# A nanobody against a PepSY domain-containing protein

The target was a PepSY domain-containing protein from Hyphomicrobiales, possibly a single domain of it. The site comprised one face of a helix, a short strand and nearby loops.

Target sequence: MQPRAGAVRSTGETAPADLQLLCASEAATRLGTTESVLPVSSMAGPNGTYQVNLAVGSGQAVCFVDNNGIVQSVTMV

Starting nanobody: DVQLQESGGGLVQAGGSLRLSCAASGSISSFYVVGWWRQAPGKEREFVARILSTGSTRLADSVKGRFTISIDSAENTLALQMNRLKPEDTAVYYCFAFNAINYWGQGTQVTVSS

In silico complex, binder last:
Amino acid sequence: MQPRAGAVRSTGETAPADLQLLCASEAATRLGTTESVLPVSSMAGPNGTYQVNLAVGSGQAVCFVDNNGIVQSVTMV
Amino acid sequence: DVQLQESGGGLVQAGGSLRLSCAASGSISSFYVVGWWRQAPGKEREFVARILSTGSTRLADSVKGRFTISIDSAENTLALQMNRLKPEDTAVYYCFAFNAINYWGQGTQVTVSS
């Protein structure tokens, strides 16, 4: 299957896996949760950042991280 | 279940050095992110340093050039070498390791006297 050749690609560029996992780790720390935190999707953000959407237990959070691995914000949705 | 234990904290004069270690009950290389945070009295918890599973490292600007983070695979430990310590480095230092859940050590006190 060649999705780029002829299929609708998901909107937004996905973040590198290590940045998504960094977001998850940082979110667990900043939110003070002992619940599982897992990335569920990501997209390109402004100014060289990525938005990483996280499952936080049964809830959700949004993380912004830049290409240098600096987490800029984490917010519960 | 993962357990983390810090050691190497203590009292040191400004300009001195300490080496913190974090022993893990599981393989430290199996985690996606490992690192250190610290919390000084009356302050929010502060990022210090971390290593990603790719080997990529990051240190906070306030410790860059003075601290070094590393993994000793033979000892299965995460280390933080702290040089040219300042009174502002006084804090409880926490080791963390992440693989969907953040695991934390109990913390080790570092006190830097002037």
């Amino acid at each position: 299957m060649q999705p780029r050749a002829g299929a609708v690609r998901s909107t937004g560029e996905t973040a590198p896996a290590d940045l998504q996992l960094l977001c998850a780790s940082e979110a667990a720390t900043r939110l003070g949760t002992t619940e599982s935190v897992l990335p569920v999707s990501s997209m390109a953000g402004p100014n060289g950042t990525y938005q990483v959407n996280l499952a936080v237990g049964s809830g959700q959070a949004v993380c912004f991280v830049d290409n240098n691995g600096i987490v800029q914000s984490v917010t519960m949705v | 279940d993962v357990q983390l234990q810090e050691s190497g904290g203590g009292l040191v004069q400004a300009g001195g050095s300490l080496r913190l270690s974090c022993a893990a009950s599981g393989s430290i290389s199996s985690f996606y992110v490992v690192g250190w945070w610290r919390q000084a009295p009356g302050k929010e918890r502060e990022f210090v340093a971390r290593i990603l599973s790719t080997g990529s490292t990051r240190l906070a600007d306030s410790v860059k050039g003075r601290f070094t983070i590393s993994i000793d695979s033979a000892e299965n430990t995460l280390a933080l070498q702290m040089n040219r310590l300042k009174p502002e480095d006084t804090a409880v230092y926490y080791c963390f390791a992440f693989n969907a859940i953040n695991y934390w050590g109990q913390g080790t006190q570092v006190t830097v006297s002037s």

Residues are numbered sequentially along each chain, without an antibody numbering scheme. All structures and binding effects described here were inferred by computation, and none was observed experimentally.

The target's helix presented acidic Asp18 and Glu26, hydrophobic Leu21 and Leu22, and small polar Ser25 and Thr29. All three nanobody CDRs and part of the framework lay against it, while CDR3 also reached the target's strand at Val37. Each trial edited the best nanobody so far, called the parent.

## Trial 1: Leu52 to Tyr, Phe98 to Tyr

Leu52, in CDR2, rested on target Asp18 and Leu22, and Phe98, in CDR3, on target Ala24 and Ser25. The predicted change in binding with both tyrosines was an increase, and this variant became the parent.

Both kept the earlier packing, and Tyr98 added a hydrogen bond to the target's Val37 backbone. Nanobody Thr54 and Ser56 gained hydrogen bonds to target Asp18, although some packing on target Ser25 and Thr29 was lost. The Tyr98 hydroxyl plausibly helped by linking a helix-bound ring to the strand, but neither edit was isolated.

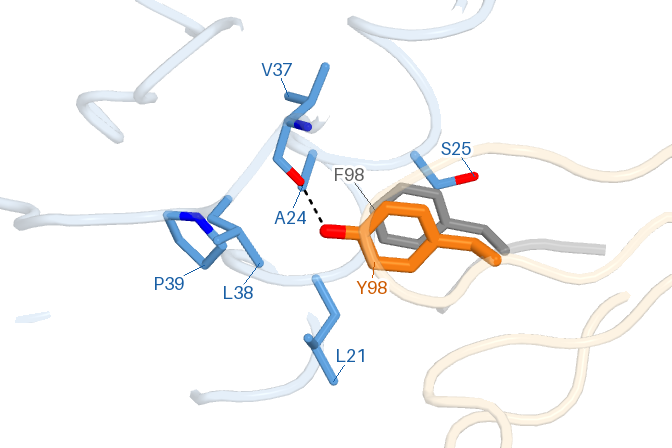
Phe98 to Tyr near target Ala24, Ser25 and Val37, with the old side chain gray, the new one orange and target residues blue. Dashes in these pictures mark polar contacts in a single prediction; only those that persist from model to model count as bonds in the text.

## Trial 2: Tyr32 to Phe, Phe96 to Arg

Tyr32, in CDR1, lay against target Leu21, while Phe96, in CDR3, grazed target Ser25. In the presence of Phe32 and Arg96, predicted binding appeared greatly diminished, and the parent was kept.

No reliable complex emerged. A charge at the edge of the interface may have been costly, though the missing Tyr32 hydroxyl could also have mattered.

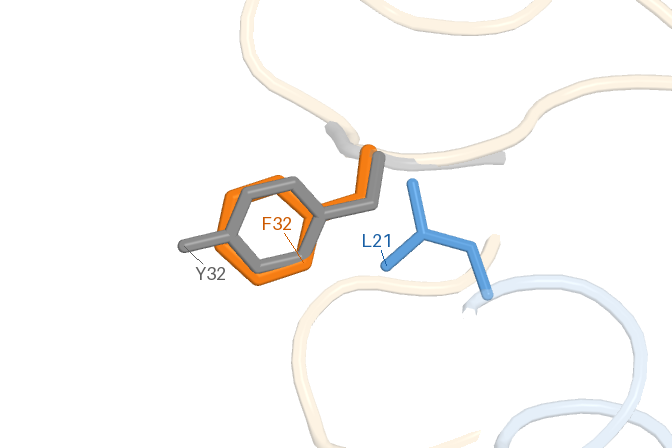
Tyr32 to Phe beside target Leu21.

## Trial 3: Asn102 to Leu

Asn102, in CDR3, hydrogen-bonded to target Thr29 and to both the backbone and side chain of target Ser25. With leucine introduced, the computed verdict was severe impairment, and the edit was dropped.

The nanobody could not be placed with confidence. Leucine resembles asparagine in size, but its side chain forms no hydrogen bonds, which this polar patch probably required.

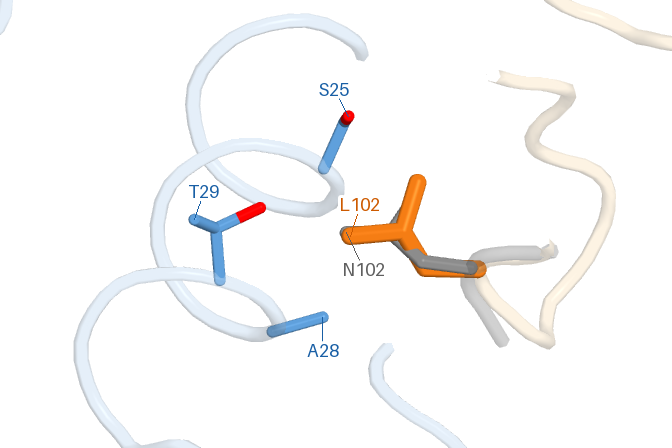
Asn102 to Leu near target Ser25, Ala28 and Thr29.

## Trial 4: Asn102 to Asp

The same amide, bonded to target Ser25 and Thr29, became a carboxylate. The predicted change in binding was a large decrease, so Asn102 stayed.

The binding mode was again uncertain. Aspartate keeps the shape but cannot donate a hydrogen bond to a backbone carbonyl. Together with the leucine result, this suggested a need for a donor.

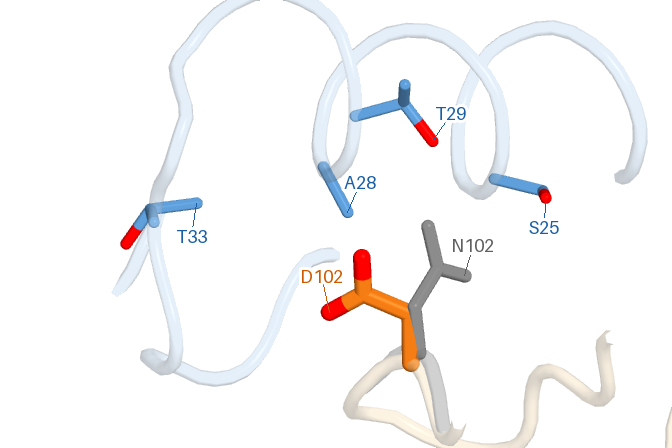
Asn102 to Asp near target Ser25, Ala28, Thr29 and Thr33.

## Trial 5: Ala100 to Gly, Ile101 to Arg

In CDR3, Ala100 made a backbone-to-backbone hydrogen bond with target Val37 and touched target Leu38. Ile101 only brushed the target's Thr34–Ser36 loop. In the presence of Gly100 and Arg101, modelled binding appeared enhanced, and both were carried forward.

Gly100 kept the backbone bond but lost the Leu38 contact. Arg101 hydrogen-bonded to the target's Thr34 backbone and packed along Glu35 and Ser36. Nanobody Phe96 settled against target Ser25, while Asn102 lost its bond to that serine's side chain. A long cationic residue probably suited the acidic loop, and glycine may have eased its approach.

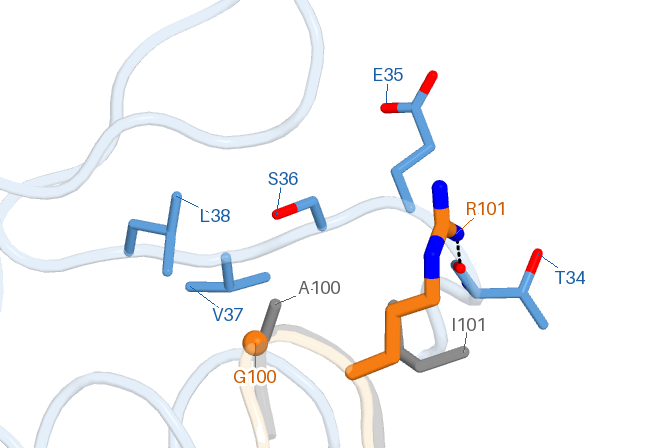
Ala100 to Gly and Ile101 to Arg along target Thr34 to Leu38.

## Trial 6: Arg58 to Tyr, Asn102 to Leu

Arg58, in CDR2, hydrogen-bonded to the target's Asn68 backbone, and Asn102 still held target Ser25 and Thr29. With tyrosine and leucine introduced, the computed verdict was severe impairment, and neither was retained.

No dependable pose was found. Leu102 had already been damaging alone, so the trial revealed little about Tyr58.

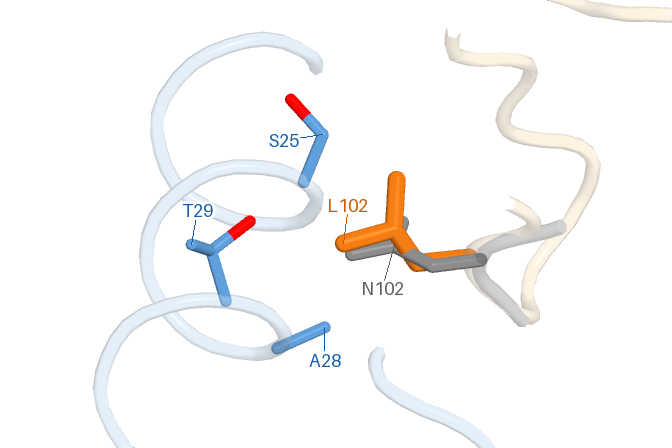
Asn102 to Leu against target Ser25, Ala28 and Thr29.

## Trial 7: Arg58 to Thr, Tyr98 to Asn

Arg58 reached the target's Asn68 backbone, and Tyr98 spanned target Ala24, Ser25 and Val37. The predicted change in binding with the shorter pair was a steep decrease, and the parent stood.

The model gave no convincing complex. Both replacements were polar but probably too short to reach the same partners.

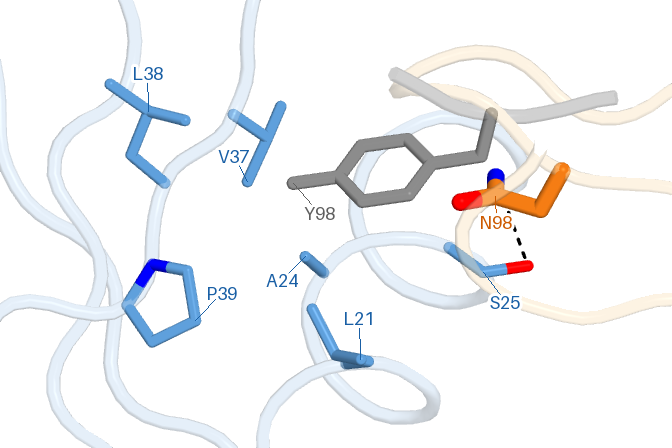
Tyr98 to Asn near target Ala24, Ser25 and Val37.

## Trial 8: Ser53 to Thr, Ser56 to Gly, Arg58 to Lys

In CDR2, Ser53 skimmed target Leu21, Ser56 hydrogen-bonded to target Asp18, and Arg58 to the target's Asn68 backbone. In the presence of these edits, predicted binding appeared much diminished, and all were discarded.

The pose was unresolved. Glycine removed a hydroxyl serving Asp18, and lysine kept arginine's charge without its bonding geometry, but the responsibility could not be divided.

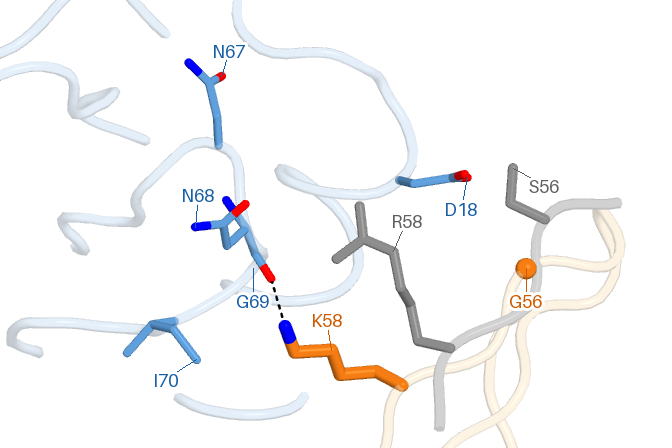
Arg58 to Lys and Ser56 to Gly near target Asp18, Asn68 and Gly69.

## Trial 9: Tyr52 to Leu, Tyr98 to Phe, Gly100 to Ala

Tyr52 covered target Asp18 and Leu22, while Tyr98 and Gly100 both bonded to the target's Val37 backbone. With all three starting residues restored, the computed verdict was severe impairment, leaving the parent in place.

The complex was no longer well defined. This variant was the starting nanobody plus Arg101, so that arginine's value apparently depended on at least one of the other edits.

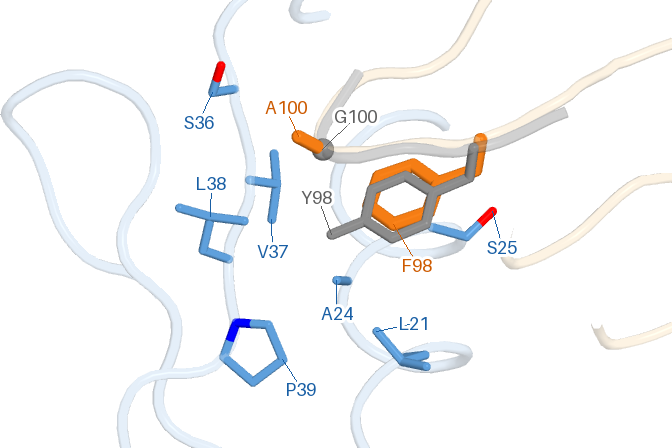
Tyr98 to Phe and Gly100 to Ala near target Ala24, Ser25 and Val37.

## Trial 10: Val33 to Ala, Arg50 to Leu, Arg101 to Tyr

Val33, in CDR1, and Arg50, in CDR2, lightly touched target Leu21 and Leu22, respectively. Arg101 lay along the target's Thr34–Ser36 loop. The predicted change in binding was a large decrease, and the edits were set aside.

No credible pose remained. Removing two positive charges may have been unfavorable against an acidic surface, although the smaller Ala33 could have contributed.

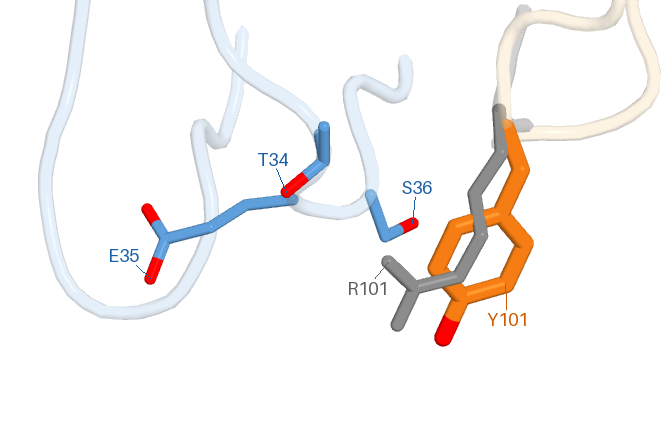
Arg101 to Tyr beside target Thr34, Glu35 and Ser36.

## Trial 11: Ser53 to Thr, Gly100 to Glu, Asn102 to Asp

Ser53 grazed target Leu21, Gly100 paired with target Val37, and Asn102 bonded to target Ser25 and Thr29. In the presence of the three edits, modelled binding appeared sharply diminished, and the parent was unchanged.

Placement was unreliable. Asp102 could have accounted for this alone, and Glu100 added further negative charge near the target's acidic loop.

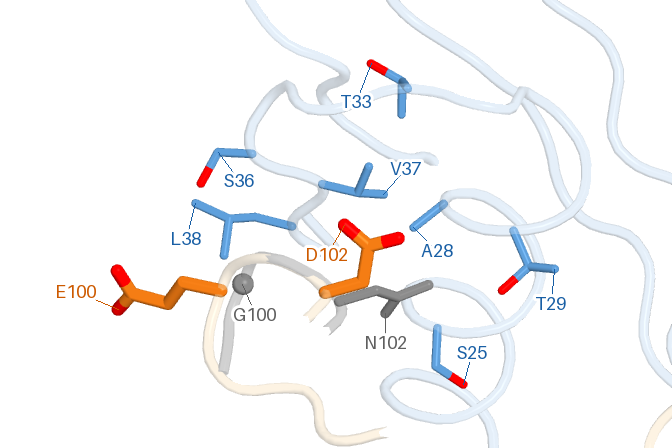
Gly100 to Glu and Asn102 to Asp near target Ser25, Thr29 and Val37.

## Trial 12: Tyr52 to His, Tyr98 to Ile, Gly100 to Ser

Tyr52 rested on target Asp18 and Leu22, Tyr98 bridged the target's helix and strand, and Gly100 bonded to target Val37. With the replacements introduced, the computed verdict was severe impairment, and none was kept.

No clear binding mode emerged. Ile98 lacked both ring and hydroxyl, a plausible cause that could not be separated from the other edits.

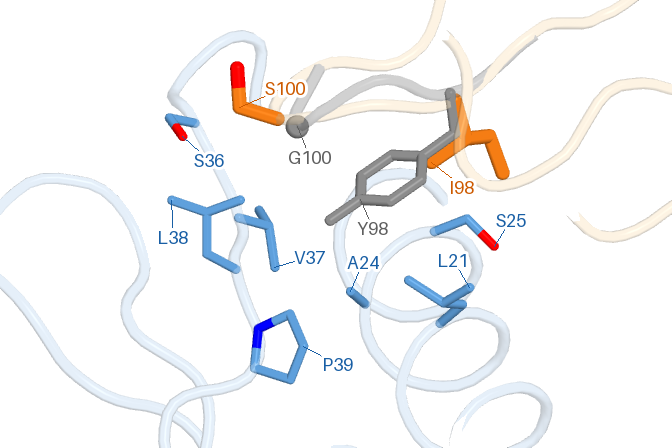
Tyr98 to Ile and Gly100 to Ser near target Ala24, Ser25 and Val37.

## Trial 13: Tyr52 to Ile

The Tyr52 ring lay across target Asp18 and Leu22. The predicted change in binding with isoleucine was a large decrease, so the parent remained.

The pose became uncertain. In this parent, the smaller side chain may have left that end of the helix poorly covered.

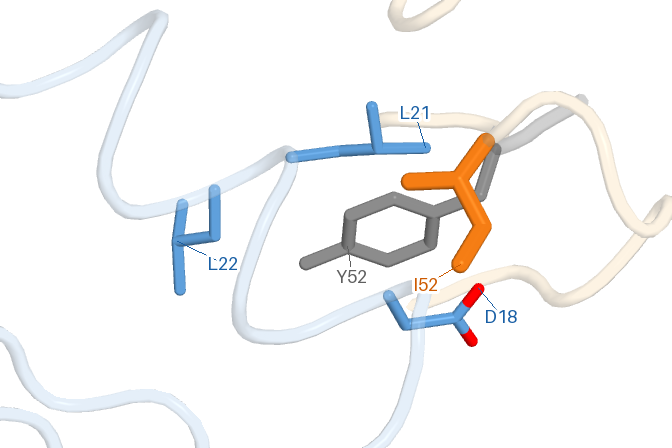
Tyr52 to Ile near target Asp18, Leu21 and Leu22.

## Trial 14: Tyr52 to Ile, Thr57 to Ile, Arg58 to Tyr

Tyr52 contacted target Asp18 and Leu22, Thr57 had no consistent partner, and Arg58 bonded to the target's Asn68 backbone. In the presence of these CDR2 edits, predicted binding appeared greatly enhanced, giving a new parent.

Ile52 packed against target Asp18 and Leu21. Tyr58 hydrogen-bonded to target Asp18 and lay against Leu22, Asn68 and Gly69, while Ile57 made no lasting contact. Nanobody Val33 and Trp37 regained packing on the helix, and Ser56 packed on target Asp18 as Thr54 lost its bond there.

Ile52 had been harmful alone, so its neighbors evidently mattered. Tyr58 probably took over coverage of Leu22, although an indirect effect of Ile57 could not be excluded.

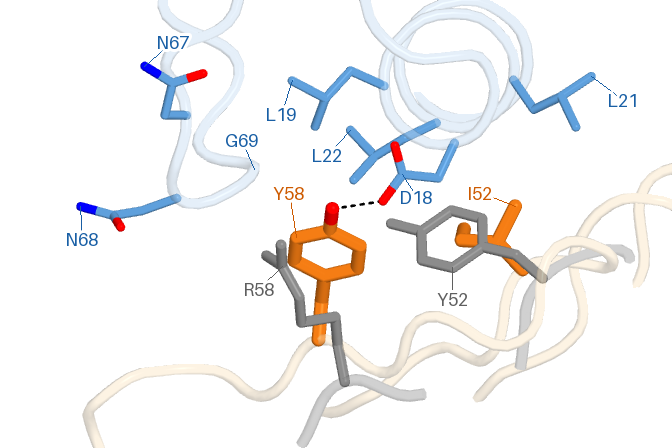
Arg58 to Tyr and Tyr52 to Ile near target Asp18, Leu21, Leu22 and Asn68.

## Trial 15: Tyr98 to Asp

Tyr98 still packed on target Ala24 and Ser25 and bonded to the Val37 backbone. With aspartate introduced, the computed verdict was severe impairment, and tyrosine was retained.

No trustworthy complex was obtained. A short carboxylate probably could neither fill the ring's space nor reach the strand.

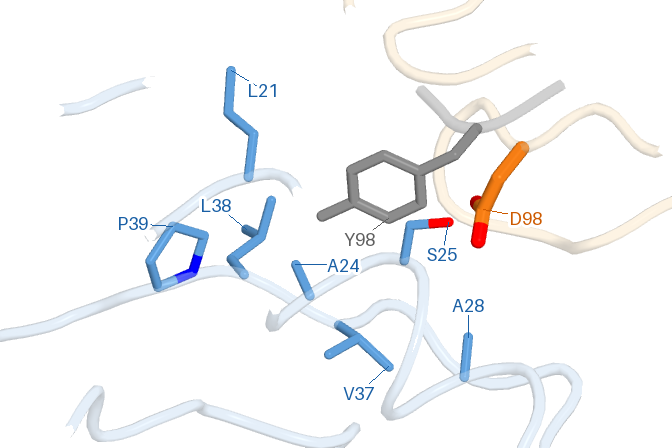
Tyr98 to Asp near target Ala24, Ser25 and Val37.

## Trial 16: Phe96 to Met

Phe96 made only marginal contact with target Ser25. The predicted change in binding with methionine was an increase, and the variant became the parent.

Met96 touched Ser25 just as lightly, so the contacts did not explain the gain.

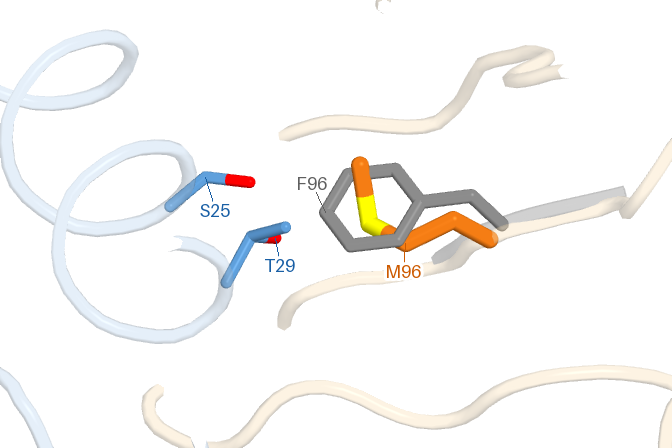
Phe96 to Met near target Ser25 and Thr29.

## Trial 17: Arg50 to Asn, Tyr98 to Val

Arg50 now packed on target Leu22 and formed a salt bridge with target Glu26, while Tyr98 still joined helix and strand. In the presence of Asn50 and Val98, modelled binding appeared greatly diminished, and both were rejected.

The nanobody had no well-supported pose. Asparagine could not form the salt bridge, nor valine the bond to Val37, and either loss might have sufficed.

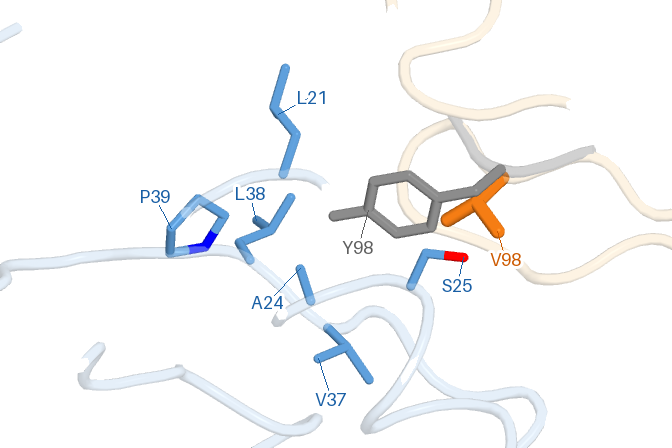
Tyr98 to Val near target Ala24, Ser25 and Val37.

## The resulting nanobody

The best design came from trial 16 and carried Ile52, Ile57, Tyr58, Met96, Tyr98, Gly100 and Arg101. Its interface was modelled with confidence, and its predicted binding far exceeded that of the starting nanobody.

Final sequence: DVQLQESGGGLVQAGGSLRLSCAASGSISSFYVVGWWRQAPGKEREFVARIISTGSIYLADSVKGRFTISIDSAENTLALQMNRLKPEDTAVYYCMAYNGRNYWGQGTQVTVSS

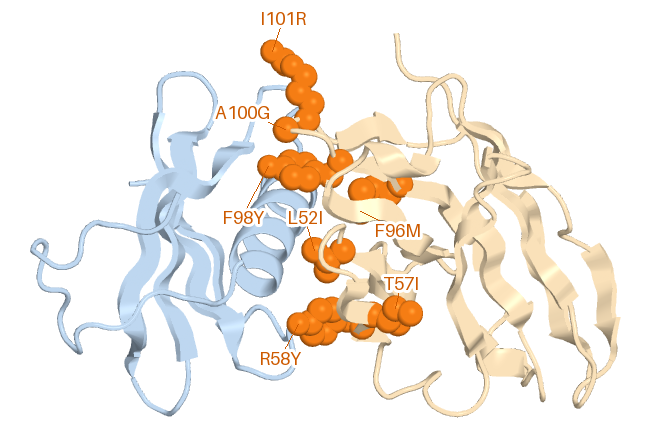
The whole final complex, with the target pale blue, the nanobody pale orange and side chains that differ from the start as orange spheres.

## What the target wants from a binder

In CDR3, the predictions favored a tyrosine at 98, packing on the target's helix and bonding to its Val37 backbone, and a neutral amide at 102 for target Ser25 and Thr29. They favored Gly100 and Arg101 as a pair along the target's strand and acidic loop, and methionine over phenylalanine at 96.

In CDR2, they favored hydroxyls at 56 and 58 for target Asp18, with Ile52 and the Tyr58 ring covering target Leu21 and Leu22. Arg50 supplied a countercharge for target Glu26. Nanobody Tyr32, Val33, Trp37 and Trp104 completed the packing along the helix.

The clearest things to avoid, on these predictions, were leucine or aspartate at 102, aspartate at 98, and Ile52 without its accompanying edits at 57 and 58. Every variant with a nonaromatic residue at 98 or without Arg50 also fared poorly, although nearly all carried other edits as well.